# Shaping a minibinder against a PF13031 family protein

The surface covered by this binder is made mostly of loops, bordered by a strand and a helix. It presents two tyrosines, two arginines and several polar groups, and belongs to a PF13031 family protein from Bacteriovoracales. The binder is a helical miniprotein of 93 residues.

Target sequence: MTFRQITNVQKDINDNIIGVCNSGNYWSPRRATEVISDIKSGNYDYFVNVNGKKVDVLVKSNGGSEYLTTAPDNYSSNNLDNLPPC

Starting binder sequence: GNHFSLGNMSADELREILKVLGERATSIEQEKFLDALQEFANTGRLAPMSARQRANARAFLDEQDRKIGSFSPRHQELFRKLRAFMDAYFAAN

Here is the predicted structure of the unmutated complex.
């Protein structure tokens, strides 16, 4: 099982996450669509470090569109939004 | 001053050529090989490979060698150093 830490994110003009990165890794930067595919295929798991704790990155769907989040439901914060830019 | 020897290739140089190879990887098996090399750059230890993993890695490296003219002169030099190391590693293991 290969886990990849996300340390930074790229957002579009509407603050949607369109990419992720971890400087120094060959796979970085990686498009959000590729990360979604990685997770759905089971090829890689992604996580963020929140105060020393690994928090899994999930794929969720809203209106047929898929997106990345650490929030298990609509009432939880998304830790990805708090990461610095790439 | 590096913690490992790749025929005068530093850990940073290995990471550099891995980014180039990452752009050319087309399968999960190729990415897993790059994962192992990245771990080697970070720790100085290269995880043992199964016979199938070694064959897949050789095929990928052979393919890139056939396309070496598509690399910049610097990346050609780095790739040749990596290839020499991997050939020795495969022969010994």
């Amino acid at each position: 099982m290969t886990f990849r830490q996300i340390t930074n994110v790229q957002k579009d003009i509407n603050d949607n996450i369109i990419g992720v990165c971890n400087s120094g890794n060959y796979w970085s930067p990686r498009r959000a669509t590729e990360v979604i595919s990685d997770i759905k295929s089971g090829n890689y798991d992604y996580f963020v470090n929140v105060n020393g704790k690994k928090v899994d990155v999930l794929v969720k769907s809203n209106g047929g569109s898929e997106y990345l989040t650490t929030a298990p439901d609509n009432y939880s914060s998304n830790n990805l939004d708090n990461l610095p830019p790439c | 001053g590096n913690h490992f020897s790749l025929g005068n290739m530093s850990a940073d140089e290995l990471r550099e050529i891995l980014k180039v190879l990452g752009e050319r990887a087309t399968s999960i098996e190729q990415e897993k090989f790059l994962d192992a090399l990245q771990e080697f750059a970070n720790t100085g230890r290269l995880a043992p490979m199964s016979a199938r993993q070694r064959a897949n890695a050789r095929a990928f490296l052979d393919e890139q060698d056939r396309k070496i003219g598509s690399f910049s002169p610097r990346h050609q030099e780095l790739f040749r150093k990596l290839r020499a190391f991997m050939d020795a590693y495969f022969a010994a293991n």

All structures here, and every judgment that binding rises, falls or holds, are computed rather than measured.

At the start, the binder's second helix makes most of the contacts. Its Ile28 and Lys32 lie by target Asn43, its Glu31 and Asp35 pair with target arginines, and its Leu34 and Gln38 rest against target Tyr26. From the first helix, binder Lys19 reaches target Tyr26 and the backbone of target Ser28. Each trial begins from the best design so far and is compared with it.

## The second helix and the target's Asn43 loop

The first trial changes binder Lys32 to Arg. The resulting binder should hold the target more avidly than the starting design. Both side chains hydrogen-bond to target Thr2 and the backbone of target Asn43, so no new partner explains the gain. Arginine's flat guanidinium group offers more hydrogen-bond donors and may reach the same partners with better geometry. Arg32 is carried forward.

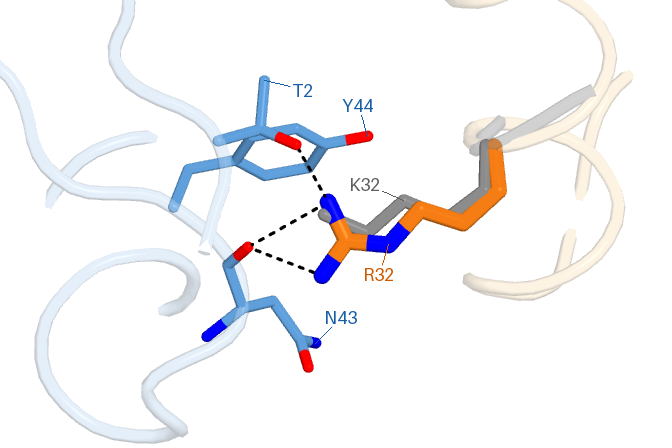
Binder Lys32 to Arg, with the old side chain in gray, the new one in orange, and target Thr2, Asn43 and Tyr44 in blue. The close-ups each come from a single predicted structure, whose polar contacts are dashed; the discussion ignores those that don't recur across predictions.

The second trial combines Ile28 to Ser with Glu31 to Asp on the same binder helix. In silico, affinity declines sharply relative to the best design so far, and the variant has no reliable binding position. Ile28 had packed against target Asn43 and Tyr44, while Glu31 had formed salt bridges with target Arg4 and Arg30 and hydrogen bonds with Tyr26 and Tyr44. Serine offers little nonpolar surface, and aspartate keeps the charge but shortens its reach. Either could be responsible, and neither is kept.

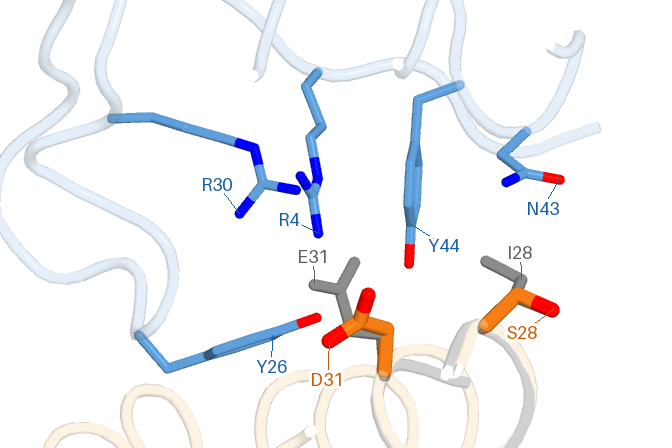
Binder Ile28 to Ser and Glu31 to Asp, overlaid on the earlier pose beside target Arg4, Tyr26, Arg30, Asn43 and Tyr44.

Next, Gly22 to Ala in the binder's first helix accompanies Ile28 to Thr. The prediction is that this pair leaves the binder attached far less tightly. Ala22 packs against target Tyr26, which glycine only grazed, but the smaller, more polar Thr28 hardly reaches target Asn43 and Tyr44. Binder Glu31 also loses both salt bridges, and binder Lys19 its hydrogen bond to target Ser28. These wider losses suggest that the binder sits differently, and the pair is dropped.

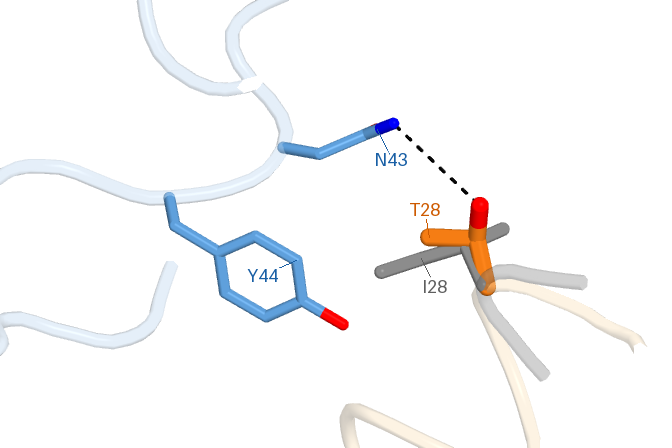
Binder Ile28 to Thr beside target Asn43 and Tyr44.

The fourth trial concerns Ile28 to Pro and Asn42 to Asp, at opposite ends of the binder's second helix: predicted binding worsens greatly. Pro28 makes no lasting target contact, while Asp42 now brushes target Asn25. Binder Gln38 trades its hydrogen bond to target Asn25 for one to the backbone of target Gly24. Binder Glu31 escapes the like charge of nearby target Asp38 but loses its bridge to Arg4. Lost packing at binder position 28 is a plausible cause, although this trial cannot separate the two substitutions. The variant is set aside.

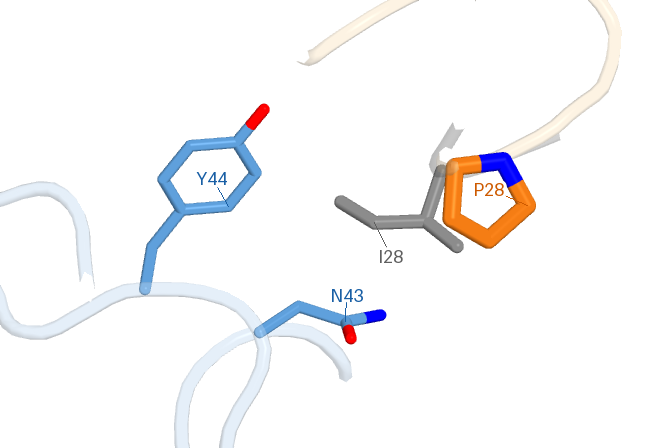
Binder Ile28 to Pro beside target Asn43 and Tyr44.

## The rim around target Asn25 and Tyr26

The fifth trial pairs Asn42 to Asp with Asp65 to Glu in the binder's third helix. This binder is expected to bind more avidly than the best design so far. Asp42 again brushes target Asn25, and binder Gln38 again switches its hydrogen bond to target Gly24. Binder position 65 has no steady target contact before or after, and Glu31 loses its bridge to target Arg4. These contacts do not clearly explain the gain, and neither substitution can take sole credit. Both are carried forward with Arg32.

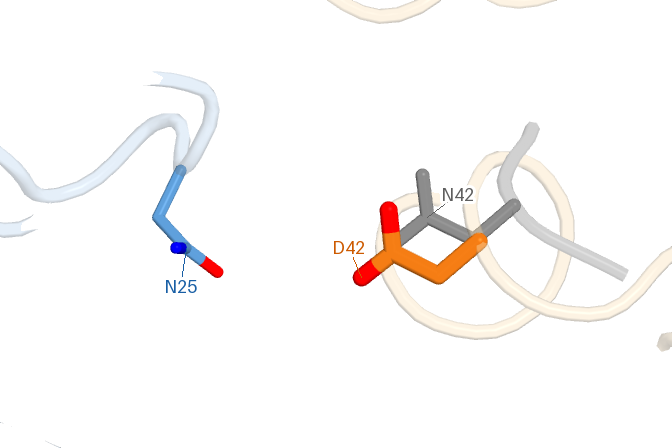
Binder Asn42 to Asp beside target Asn25.

The sixth trial changes Met9 to Ile in a binder loop. Computed affinity is about on par with the best design so far. Neither hydrophobic side chain engages the target steadily, which fits a neutral result. Met9 stays.

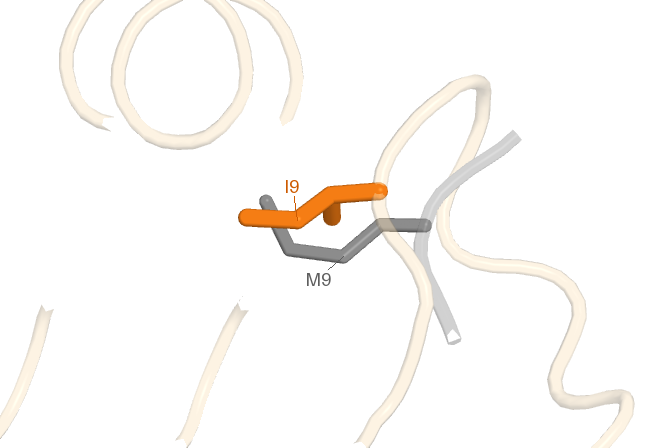
Binder Met9 to Ile, with no target residue near enough to draw.

In the binder's first helix, the next trial changes Leu18 to Phe. As modelled, this leaves the binder holding the target less tightly. The larger ring only grazes target Tyr26, just as leucine did. Binder Glu31 regains its bridge to target Arg4, but binder Gln38 stops packing against target Asn25. The added bulk may nudge the helices without adding useful contact; a recovered salt bridge evidently does not guarantee a better prediction. Leu18 stays.

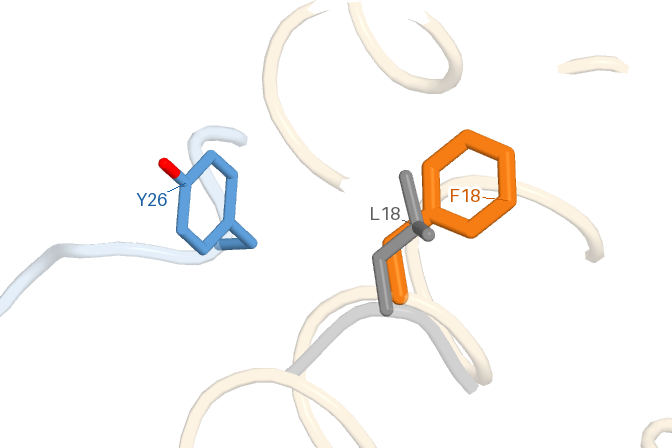
Binder Leu18 to Phe beside target Tyr26.

## The target's tyrosines and arginines

The eighth trial makes three substitutions along the binder's second helix: Ile28 to Phe, Leu34 to Phe and Asp35 to Lys. Their predicted consequence is much weaker binding, with no dependable arrangement of the complex. Asp35 had formed a salt bridge with target Arg4 while hydrogen-bonding to and packing against both Tyr26 and Tyr44. Lysine would put a positive charge beside that arginine, and the two rings may crowd places where aliphatic side chains fitted. None is kept.

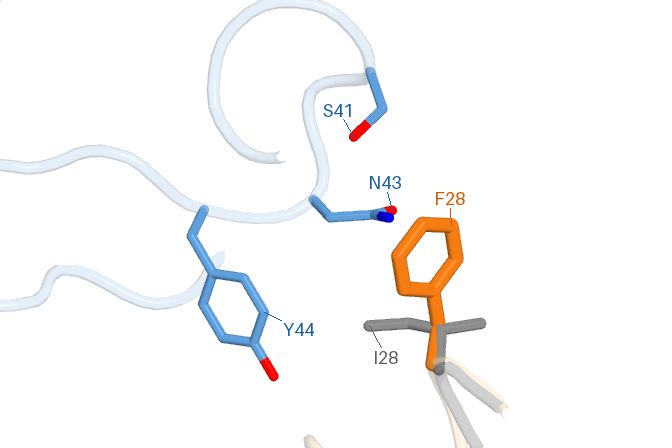
Binder Ile28 to Phe, overlaid on the earlier pose beside target Ser41, Asn43 and Tyr44.

The ninth trial changes binder Glu31 to Leu, Leu34 to Met and Asp35 to His. This variant should bind far less avidly than the best design so far, and it cannot be placed on the target with confidence. Methionine might still cover target Tyr26 as Leu34 did, but the carboxylates that paired with target Arg30 and Arg4 are both gone. Lost charge complementarity is a likely explanation, and all three substitutions are discarded.

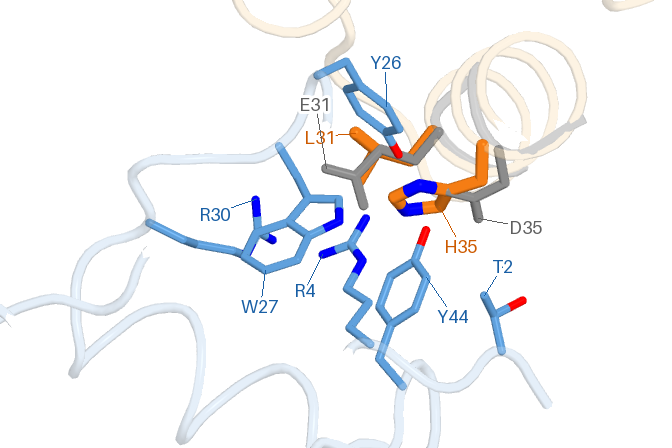
Binder Glu31 to Leu and Asp35 to His, overlaid on the earlier pose beside target Thr2, Arg4, Tyr26, Trp27, Arg30 and Tyr44.

Binder Asp35 to His is next tried with Asp42 to Pro. In silico, affinity falls steeply, and no convincing binding position emerges. Histidine is larger than aspartate and usually neutral, so it probably cannot reproduce the network with target Arg4, Tyr26 and Tyr44. Proline replaces a residue that only skimmed target Asn25, but it could also distort the helix, so the cause remains ambiguous. Both aspartates stay.

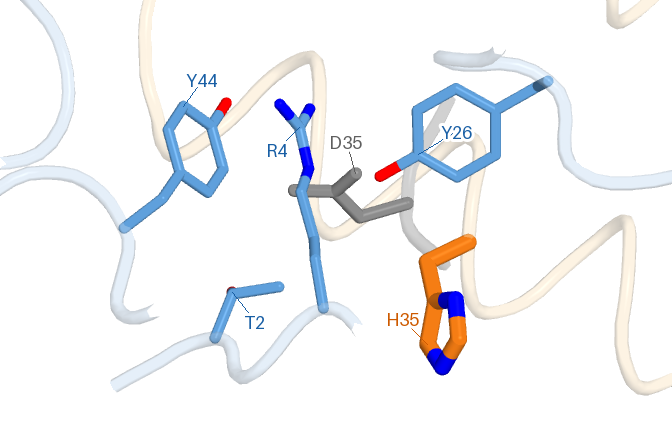
Binder Asp35 to His beside target Thr2, Arg4, Tyr26 and Tyr44.

## The flanks at target Gly24 and Asn43

The eleventh trial changes Arg15 to Ser in the binder's first helix. This is predicted to leave the binder bound far less tightly. Arginine rested against target Gly24, which the short serine scarcely reaches. That is a small contact change for so large an effect, so the loss of charge or length may matter in other ways. Arg15 stays.

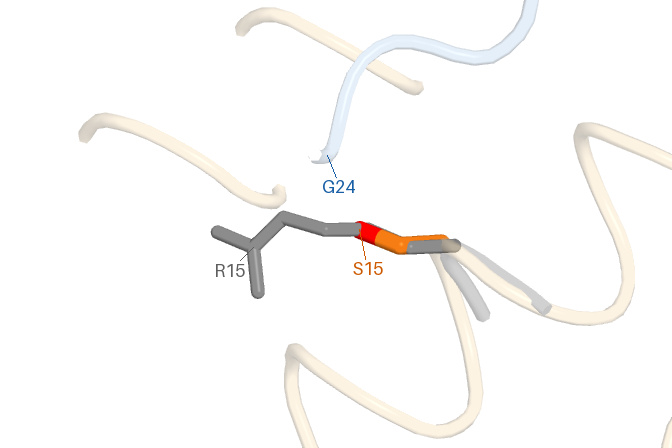
Binder Arg15 to Ser beside target Gly24.

The twelfth trial examines binder Leu18 to Trp with Ile28 to Thr: computed binding worsens greatly, and the binder's placement becomes uncertain. Tryptophan adds bulk where leucine only grazed target Tyr26, and threonine offers less surface to target Asn43 and Tyr44. Both echo earlier setbacks at these positions, so either may contribute. Neither is kept.

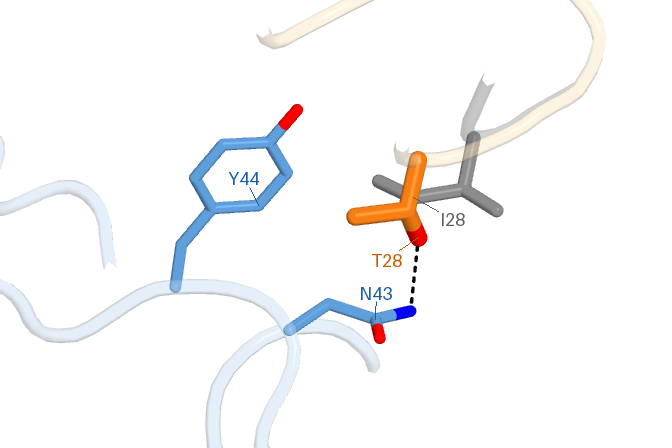
Binder Ile28 to Thr, shown with target Asn43 and Tyr44.

The next trial changes binder Arg15 to Lys. This binder should bind about as avidly as the best design so far. Like serine, lysine makes only glancing contact with target Gly24, so that contact cannot explain their different outcomes. A long, positively charged side chain seems to be what counts here. With no gain, Arg15 stays.

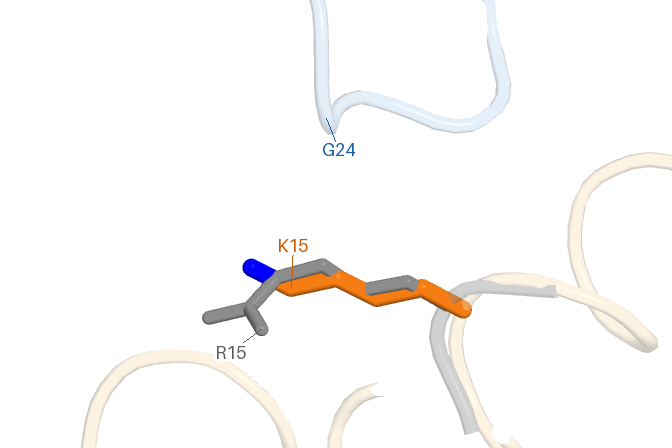
Binder Arg15 to Lys beside target Gly24.

The fourteenth trial changes binder Ile28 to Pro on its own. Modelled affinity drops far below that of the best design so far. Proline still packs against target Asn43 but no longer against Tyr44, and new packing between binder Glu31 and that tyrosine does not compensate. This isolates position 28 as sensitive. Together with the serine, threonine and phenylalanine variants, it suggests that isoleucine's size and nonpolar shape suit the site, though proline may also disturb the backbone. Ile28 stays.

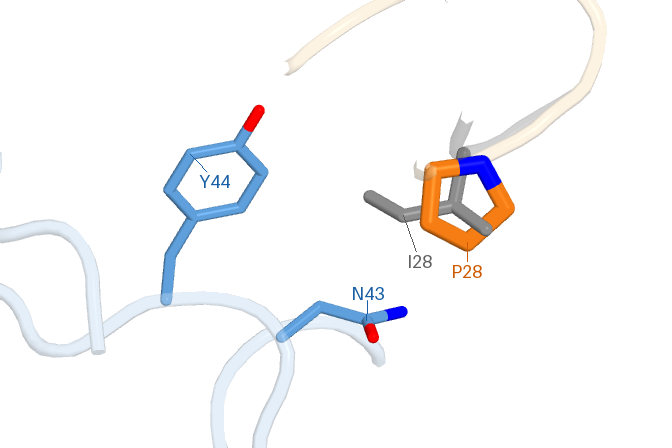
Binder Ile28 to Pro, shown with target Asn43 and Tyr44.

## The contact helices and their surroundings

The fifteenth trial combines binder Lys19 to Asn, Glu31 to Asp and Leu34 to Val. Together they are expected to leave binding much looser, and no trustworthy complex results. The original residues supplied, respectively, a hydrogen bond to the backbone of target Ser28, a salt bridge with target Arg30 and packing against target Tyr26. Each replacement is shorter and may fall short of its partner, while valine is also less suited to a helix. None is kept.

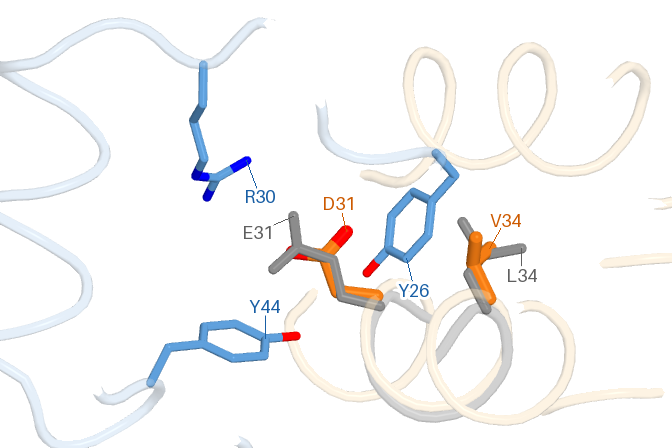
Binder Glu31 to Asp and Leu34 to Val, overlaid on the earlier pose beside target Tyr26, Arg30 and Tyr44.

The sixteenth trial brings Ala36 to Ile in the binder's second helix, with Phe71 to Met in a loop and Asn93 to Gln at the chain's end: predicted binding improves. None of these positions contacts the target steadily before or after, so direct contacts do not explain the result. An effect on the binder's own packing is possible, but cannot be assigned to any one substitution. All three are carried forward.

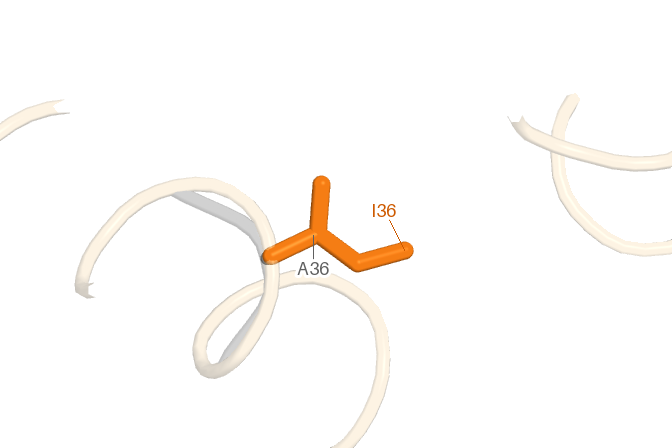
Binder Ala36 to Ile, with no target residue near enough to draw.

## The whole interface

The best design overall carries Lys32 to Arg, Ala36 to Ile, Asn42 to Asp, Asp65 to Glu, Phe71 to Met and Asn93 to Gln. It is predicted to bind far better than the starting design. Its interface is modelled with confidence, and binder Glu31 once more bridges both target Arg4 and Arg30.

Final binder sequence: GNHFSLGNMSADELREILKVLGERATSIEQERFLDILQEFADTGRLAPMSARQRANARAFLDEQERKIGSMSPRHQELFRKLRAFMDAYFAAQ

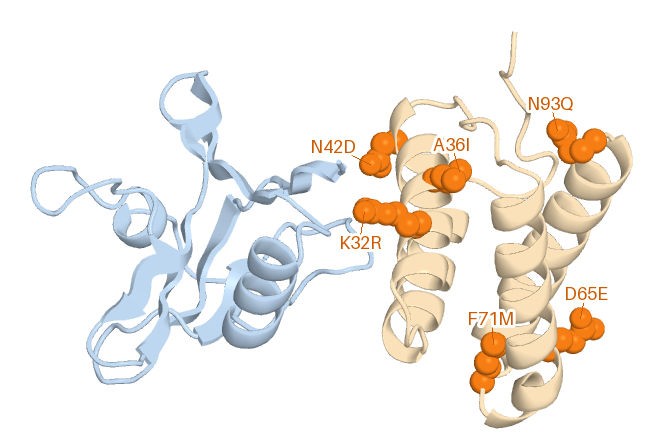
The final complex, with the target in pale blue, the binder in pale orange and side chains that differ from the start as orange spheres.

The predictions favor a helix that presents two acidic side chains to the target's arginines: a glutamate at binder position 31, long enough to reach Arg4 and Arg30, and an aspartate at 35, linking target Arg4 with Tyr26 and Tyr44. Medium-sized aliphatic residues accompany them, with binder Ile28 against target Asn43 and Tyr44 and binder Leu34 against target Tyr26. The evidence for positions 31, 34 and 35 comes only from combined substitutions.

Around this center, the predictions favor arginine at binder position 32, facing target Thr2 and Asn43, and arginine or lysine at 15. Binder Lys19 and Gln38 add hydrogen bonds to the target's loop backbone, although neither is tested alone. The changes to avoid, on this computed evidence, are replacing binder Ile28, removing either central negative charge, shortening the side chains that reach across the interface, and adding aromatic bulk at binder position 18.